# Side-chain swaps in a nanobody modelled against ArsD

The target, the arsenite efflux transporter metallochaperone ArsD from Listeria seeligeri: MKNIKIYEPAMCCDTGVCGPGIDQELLRMKSVNKVLEQHDDITIHRYNLTNSPESFMENELVTKLLQEEGPNVLPITLVDNLVMKKGDYPDNEEWKKITGIAFTTEKEKKDVNTGGKCC

The starting binder, a 123-residue nanobody: QVQLVETGGGLVQAGGSLRLSCAASGSTFSILIMGWFRQAPGKEREFVATILWKIGIAYYADSVKGRFTISRDNGKNMVYLQMHSLKPEDTAIYYCAARDRPSRDIHADMDYWGQGTQVTVSS

The predicted pose of the binder on its target:
Amino acid sequence: MKNIKIYEPAMCCDTGVCGPGIDQELLRMKSVNKVLEQHDDITIHRYNLTNSPESFMENELVTKLLQEEGPNVLPITLVDNLVMKKGDYPDNEEWKKITGIAFTTEKEKKDVNTGGKCC
Amino acid sequence: QVQLVETGGGLVQAGGSLRLSCAASGSTFSILIMGWFRQAPGKEREFVATILWKIGIAYYADSVKGRFTISRDNGKNMVYLQMHSLKPEDTAIYYCAARDRPSRDIHADMDYWGQGTQVTVSS
Repeated sequence: MKNIKIYEPAMCCDTGVCGPGIDQELLRMKSVNKVLEQHDDITIHRYNLTNSPESFMENELVTKLLQEEGPNVLPITLVDNLVMKKGDYPDNEEWKKITGIAFTTEKEKKDVNTGGKCC
Repeated sequence: QVQLVETGGGLVQAGGSLRLSCAASGSTFSILIMGWFRQAPGKEREFVATILWKIGIAYYADSVKGRFTISRDNGKNMVYLQMHSLKPEDTAIYYCAARDRPSRDIHADMDYWGQGTQVTVSS
């Protein structure tokens, strides 16, 4: 059983998609999250400063990192309450080491959702 | 769009105190970071203090730590800079700034700027 928590930078809207561009890292993380949530032996929770500020304040390790290293320490990935990655999301090799699941390294397909939605 | 208006600048003797205020208006729901920057004549604009709007964690330039305090009032969309133990080198135009877009560098590019308020510290 692995418990994954990802603390993410603040986003300008509820969906995490802002402006005219598509954030490729957020698209990759959306794909990773969808795969991981199908595994009964893995829990994954994502928190961002826009929608989940209280979750940040409840985690002393996260608030300490923010205070000591600055906001660029986000995103922070915790695995079983241990810091696994800071400053970026895990890449596909890191996800394989964490979960044992291989993720594709090819370019993700363009999201057909036009104009992303806030909320 | 976000509009920022600073108040509270003025002339003060060295060792004195001032409190700057910044009122934010417009599309303020999506503000992520607010803060204060300053620019002395002939120098580049520099970071003074910022605050993560939703959780209240503050960051300070080394030159002002222990002397300046940034705070916020979410209900009024206000951010404040309380300045104590002012020195002549604190003389500058002080700008309120805000960011409403994600970025890895909290100090690099602010999205909105006020017009500035002059702080002058006499020796």

The site combined a largely nonpolar helical surface, including target Pro53, Met57, Leu66 and Pro71, with loop residues such as Ala10, Leu49 and Asp88. The nanobody's CDR2 lay against the helices, CDR1 met target Ala10, and CDR3 reached target Met11, Pro71, Asn72, Gly87 and Asp88.

All structures and binding outcomes described here were computed, and none was measured. Each mutant was compared with the parent sequence, meaning the best design up to that point. Swapped residues always belong to the nanobody, numbered sequentially along its chain.

## Asp100→Val

Asp100, in CDR3, had no lasting contact with the target. Relative to the parent sequence, Asp100→Val made the predicted interaction neither stronger nor weaker, and it was not kept. Valine found no partner either, which probably explains why losing the charge mattered little.

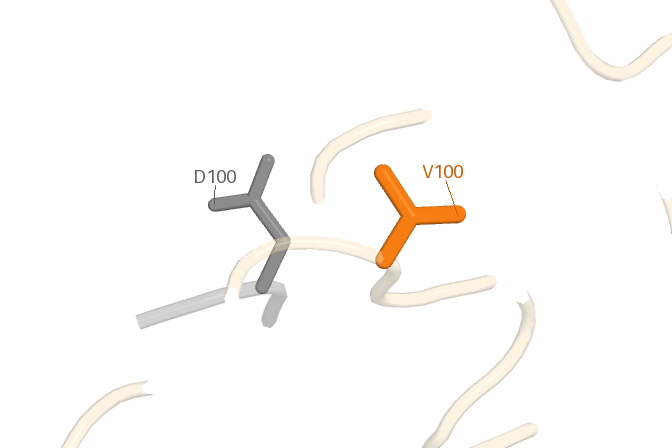
Asp100→Val, with no target residue near enough to draw; close-ups show the old side chain in gray, the new one in orange and target residues in blue. Throughout, dashed lines are the polar contacts of just the one model drawn; some don't hold up in repeat predictions, and the text doesn't count them.

## Arg104→Ser

Arg104, in CDR3, formed a salt bridge with target Asp88 and hydrogen-bonded to the backbone of Gly87, while its own backbone bonded to Asn72. With serine here, predicted binding deteriorated, and the swap was dropped. The mutant could not be placed reliably on the target. Serine was probably too short to reach the surface that arginine had engaged.

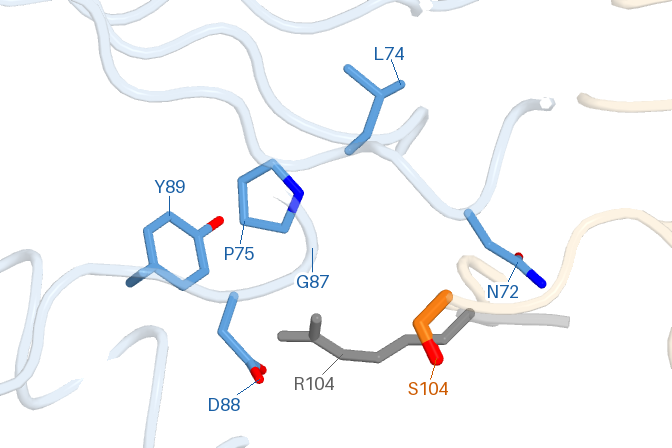
Arg104→Ser, overlaid on the parent pose, near target Asn72, Gly87 and Asp88.

## Arg104→Thr

Threonine next replaced the same arginine, the partner of target Asn72, Gly87 and Asp88. This change hurt predicted binding and was discarded. Again no dependable pose emerged. Threonine adds a methyl group to serine but hardly any reach, so the same explanation seemed to apply.

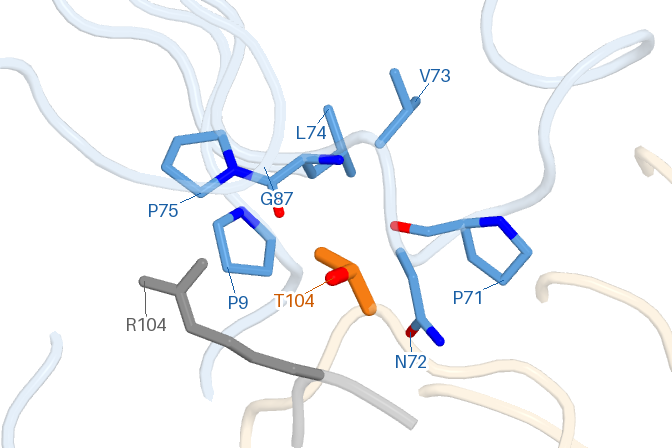
Arg104→Thr, overlaid on the parent pose, near target Asn72, Leu74 and Gly87.

## Ser103→Phe

Ser103, also in CDR3, made no persistent contact with the target. The modelled interaction benefited from phenylalanine, and this mutant became the parent sequence. The new ring packed against target Ala10 and Pro71, apparently covering nonpolar surface that the small, polar serine had left unused.

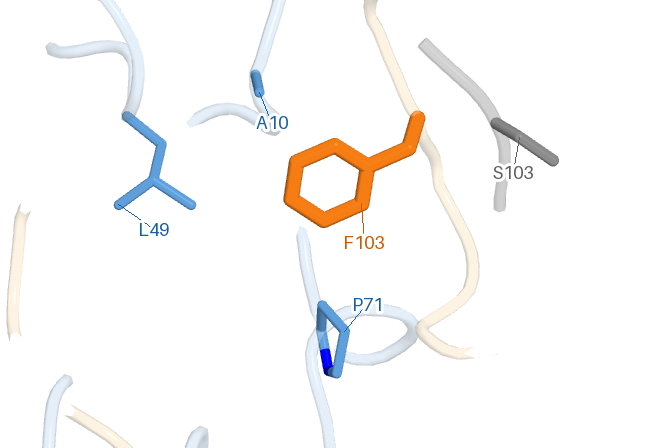
Ser103→Phe with target Ala10, Leu49 and Pro71.

## Leu32→Phe/Ile55→Tyr

Leu32, in CDR1, only grazed target Ala10 and Thr50, whereas Ile55, in CDR2, packed against Leu49, Pro53 and Met57. Together the two swaps made the predicted interaction much weaker, and neither was kept. No convincing pose was found. A bulky tyrosine may have crowded the patch that held Ile55, but the phenylalanine could also have been responsible.

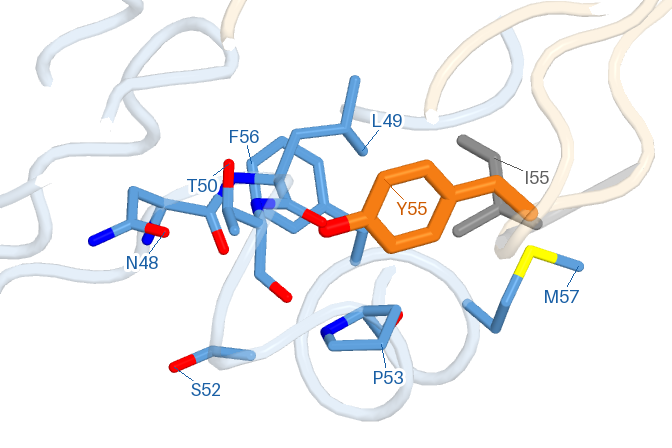
Ile55→Tyr, overlaid on the parent pose, among target Leu49, Pro53, Phe56 and Met57.

## His107→Arg

His107, in CDR3, did not consistently touch the target. With arginine in its place, computed binding deteriorated, so the parent sequence stood. Arginine made no regular contact either, leaving the loss unexplained by the contacts.

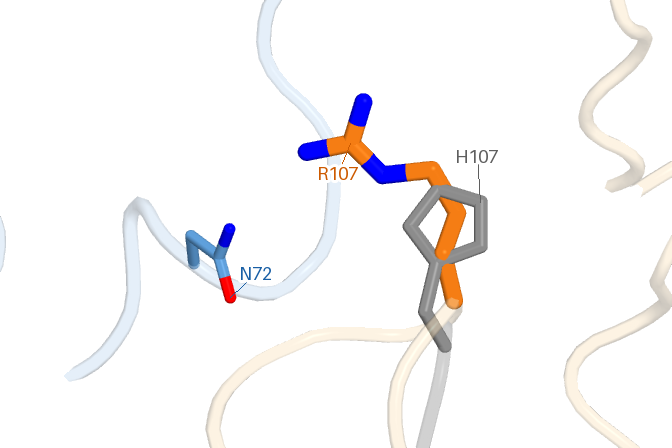
His107→Arg near target Asn72.

## Ile57→Thr

Ile57, in CDR2, rested against the helical target residues Thr63, Leu66 and Gln67. The change to threonine severely hurt predicted binding and was rejected. The model could not settle on a pose. Threonine keeps isoleucine's branching but is smaller and carries a hydroxyl, which suggests that this helix face needed a larger nonpolar partner.

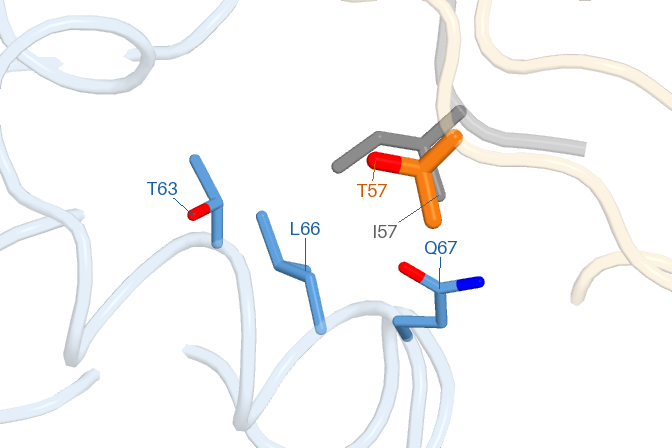
Ile57→Thr beside target Thr63, Leu66 and Gln67.

## Leu32→Ile/Ile55→Leu

This mutant exchanged isomers at Leu32, which brushed target Ala10 and Thr50, and at Ile55, which lay on Leu49, Pro53 and Met57. The predicted interaction suffered greatly, and both swaps were dropped. No reliable pose remained. Since size and hydrophobicity were preserved, side-chain branching probably mattered at one position or both.

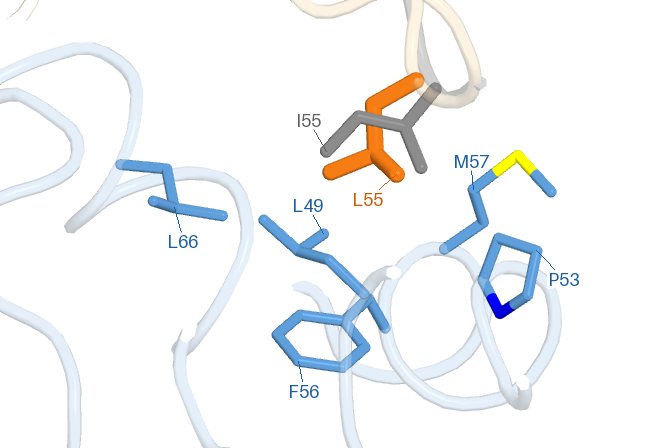
Ile55→Leu among target Leu49, Pro53, Phe56, Met57 and Leu66.

## Ile55→Leu/Phe103→Ser

Here leucine replaced Ile55 on target Leu49, Pro53 and Met57, while Phe103, which covered Ala10 and Pro71, reverted to serine. Relative to the parent sequence, the pair made the expected interaction far weaker and was discarded. The binding pose was again uncertain. The reversion undid an earlier gain, but the starting design had managed a defined interface with Ser103. That cast suspicion on Leu55, although it was never tested alone.

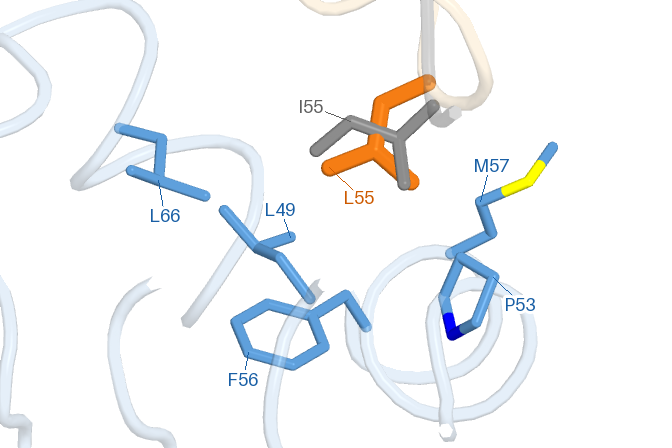
Ile55→Leu, from the mutant also carrying Phe103→Ser, with target Leu49, Pro53 and Met57.

## Tyr59→His

Tyr59, in CDR2, hydrogen-bonded to the backbone of target Leu66 and packed against Leu66, Gly70 and Pro71. With histidine, predicted binding held steady, and the parent sequence was retained. His59 bonded to the backbones of target Gln67 and Gly70 and leaned on Glu69 and Gly70. Meanwhile, binder Leu52 gained packing on target Leu66 and Pro71, and binder Ile57 on target Met57. One polar ring could apparently stand in for another, helped by its neighbours.

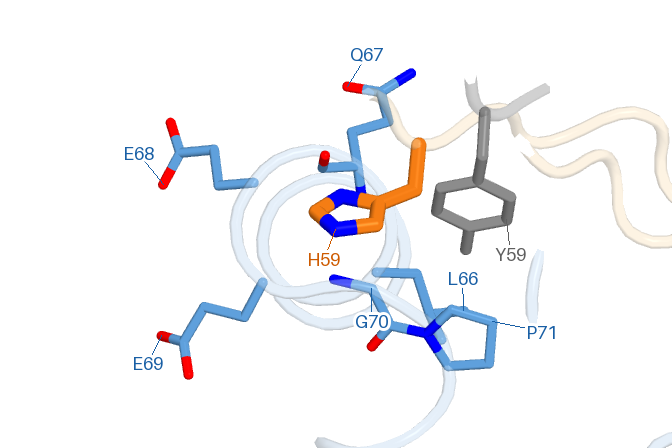
Tyr59→His beside target Leu66 through Pro71.

## Leu52→Ile/Ala58→Pro

Both positions lay in CDR2, where Leu52 made only glancing contact with target Leu49 and Ala58 had no stable contact. The double change helped predicted binding, and the mutant became the parent sequence.

Ile52 packed against target Leu49 and Leu66, while Pro58 lightly touched Leu66 and Gln67. Elsewhere, binder Ile33 gained target Pro71, binder Ile55 traded target Leu49 for Phe56, and binder Tyr59 gained packing on target Glu68 but lost its hydrogen bond to Leu66. Isoleucine may have fitted the two leucines better, and proline may have stiffened the backbone, but the contributions could not be separated.

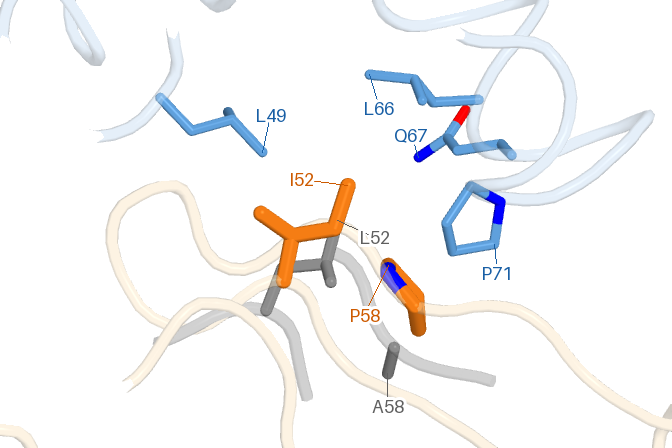
Leu52→Ile/Ala58→Pro with target Leu49, Leu66, Gln67 and Pro71.

## Ile52→Asn/Ile106→Leu

Ile52 sat against target Leu49 and Leu66. Ile106, in CDR3, packed on target Pro71 and bonded through its backbone to Asn72. The modelled interaction with this double mutant suffered badly, and it was set aside. It yielded no trustworthy pose. A polar amide facing two leucines was a plausible cause, though Leu106 may have contributed.

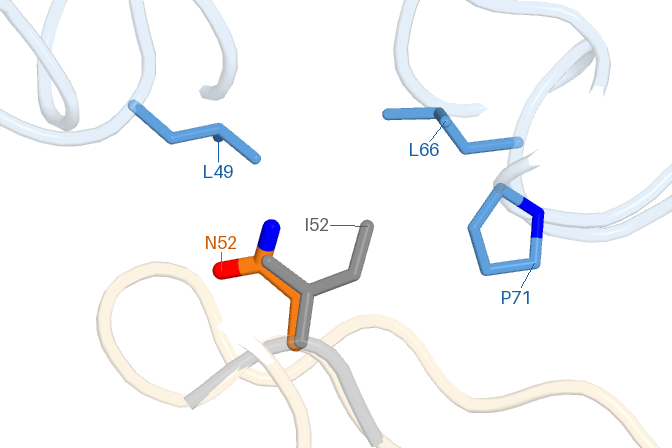
Ile52→Asn, overlaid on the parent pose, near target Leu49, Leu66 and Pro71.

## Tyr59→Phe

Tyr59 now packed along target Glu68, Glu69, Gly70 and Pro71. Relative to the parent sequence, phenylalanine made the predicted interaction much weaker, so tyrosine stayed.

The pose shifted, and Phe59 retained only target Gly70 and Pro71. Binder Ile33 lost target Pro71 and binder Ile52 lost Leu49 and Leu66, although binder Phe103 picked up Ala10. Given the earlier tolerance of histidine, this position seemed to need a polar group on its ring. Tyr59 showed no hydrogen bond in this parent, however, so the contacts only partly explained the loss.

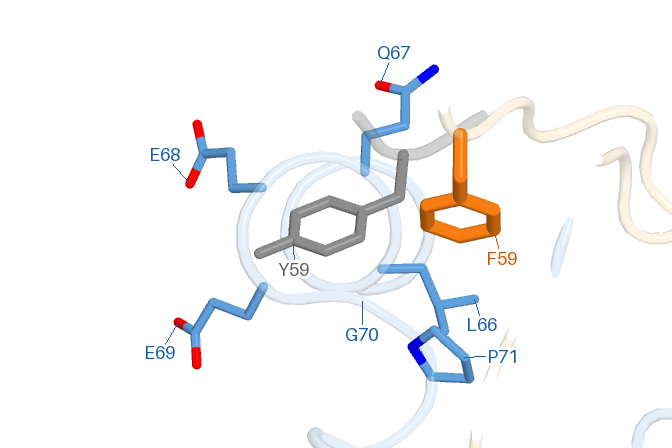
Tyr59→Phe beside target Leu66 through Pro71.

## Arg104→His

In the current parent sequence, Arg104 packed against target Ile22 rather than pairing with Asp88. With histidine, computed binding held steady, and the swap was not adopted. His104 kept the Ile22 contact. Binder Ile52 gained target Pro71 and binder Ile55 regained Leu49, while binder Lys54 lost a hydrogen bond to the backbone of target Thr50. Histidine may have supplied the bulk that serine and threonine lacked, though those were tested in a different parent.

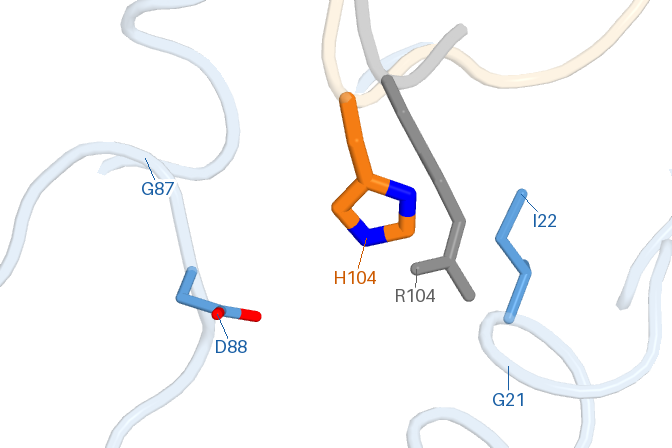
Arg104→His with target Gly21, Ile22, Gly87 and Asp88.

## Ile106→Phe

Ile106 lay on target Pro71, with its backbone bonded to Asn72. The change to phenylalanine was neutral for predicted binding and was not carried forward. Phe106 preserved both interactions and also packed on Asn72, while binder Ile55 recovered target Leu49. The position evidently had room for a ring, but the added contacts brought no clear advantage.

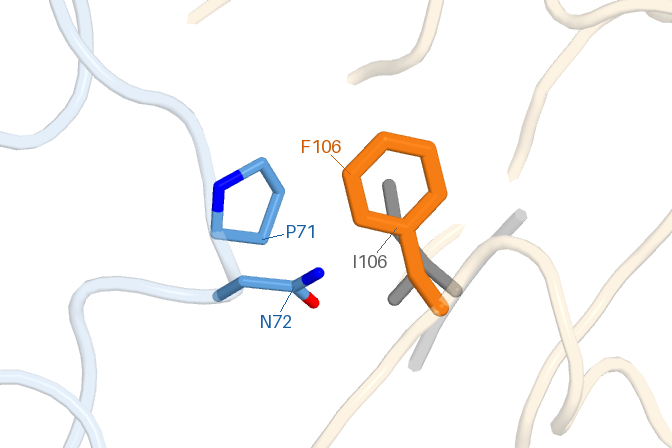
Ile106→Phe beside target Pro71 and Asn72.

## Tyr59→Ser/Arg104→Asp

This mutant replaced Tyr59, which lay along target Glu68 through Pro71, and Arg104, which touched Ile22. The expected interaction suffered heavily, and the parent sequence stood. No credible pose was obtained. Serine removed the ring's packing surface, and aspartate placed a short, negative side chain near target Asp88. Either could have accounted for the loss.

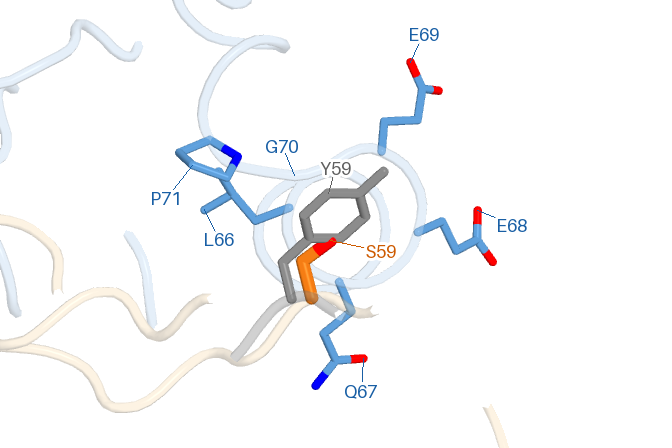
Tyr59→Ser beside target Leu66 through Pro71.

## Phe103→Trp

Phe103 at this stage packed against target Pro9 and Pro71. Relative to the parent sequence, tryptophan made the predicted interaction stronger, and the swap was kept.

Trp103 retained both prolines and added a hydrogen bond to the backbone of target Pro71. Binder Leu32 moved from target Ala10 to Pro9, binder Pro102 also gained Pro9, and binder Arg101 bonded to the backbone of target Val17. The indole probably suited this spot because it offers both a broad nonpolar face and an NH donor, which phenylalanine lacks.

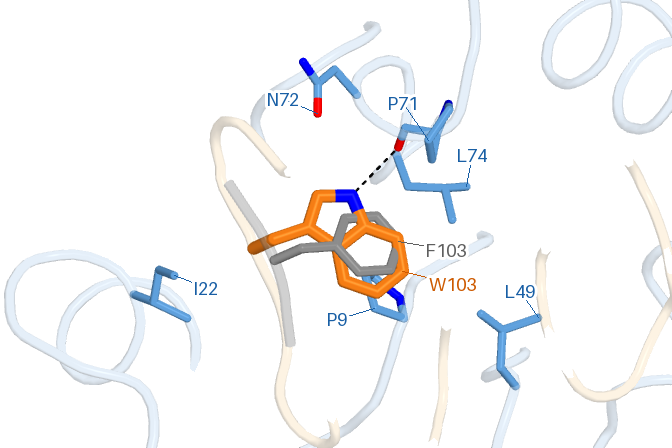
Phe103→Trp with target Pro9, Ile22, Leu49, Pro71 and Asn72.

## The resulting design

The best design overall carried Leu52→Ile/Ala58→Pro/Ser103→Trp. It was predicted to bind far better than the starting nanobody, with a confidently modelled interface.

Its sequence: QVQLVETGGGLVQAGGSLRLSCAASGSTFSILIMGWFRQAPGKEREFVATIIWKIGIPYYADSVKGRFTISRDNGKNMVYLQMHSLKPEDTAIYYCAARDRPWRDIHADMDYWGQGTQVTVSS

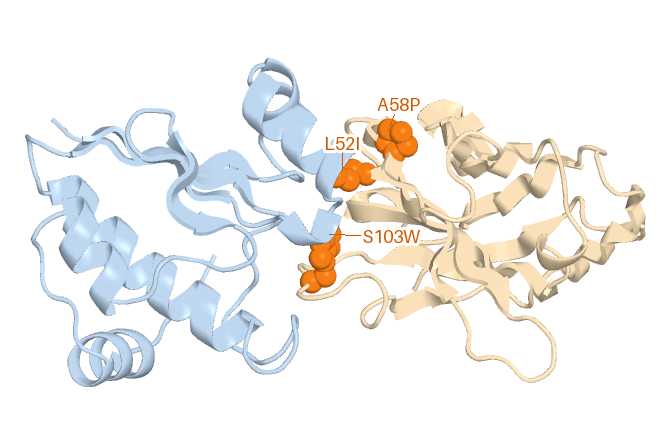
The whole final complex, with the target in pale blue, the binder in pale orange and the side chains that differ from the start as orange spheres.

## What the predictions favored against ArsD

The predictions favored closely fitted aliphatic side chains in CDR2. Binder Ile52 covered target Leu49 and Leu66; binder Ile55 covered target Leu49, Pro53, Phe56 and Met57; and binder Ile57 covered target Met57, Thr63, Leu66 and Gln67. Ile52 was favored together with Pro58, and Ile55 was only ever replaced alongside another swap. Position 59, facing target Glu69 through Pro71, did best with a ring bearing a polar group.

In CDR3, the models preferred a large aromatic at 103, especially tryptophan, against target Pro9 and Pro71. Position 104 suited arginine or histidine; Arg104 paired with target Asp88 in the final model, but that bridge appeared dispensable. Position 106, whose backbone bonded to target Asn72, accepted isoleucine or phenylalanine.

The predictions argued against threonine at 57, phenylalanine at 59, short side chains at 104 and arginine at 107. Paired swaps also counselled caution over a polar residue at 52 and any replacement of Ile55, even by leucine.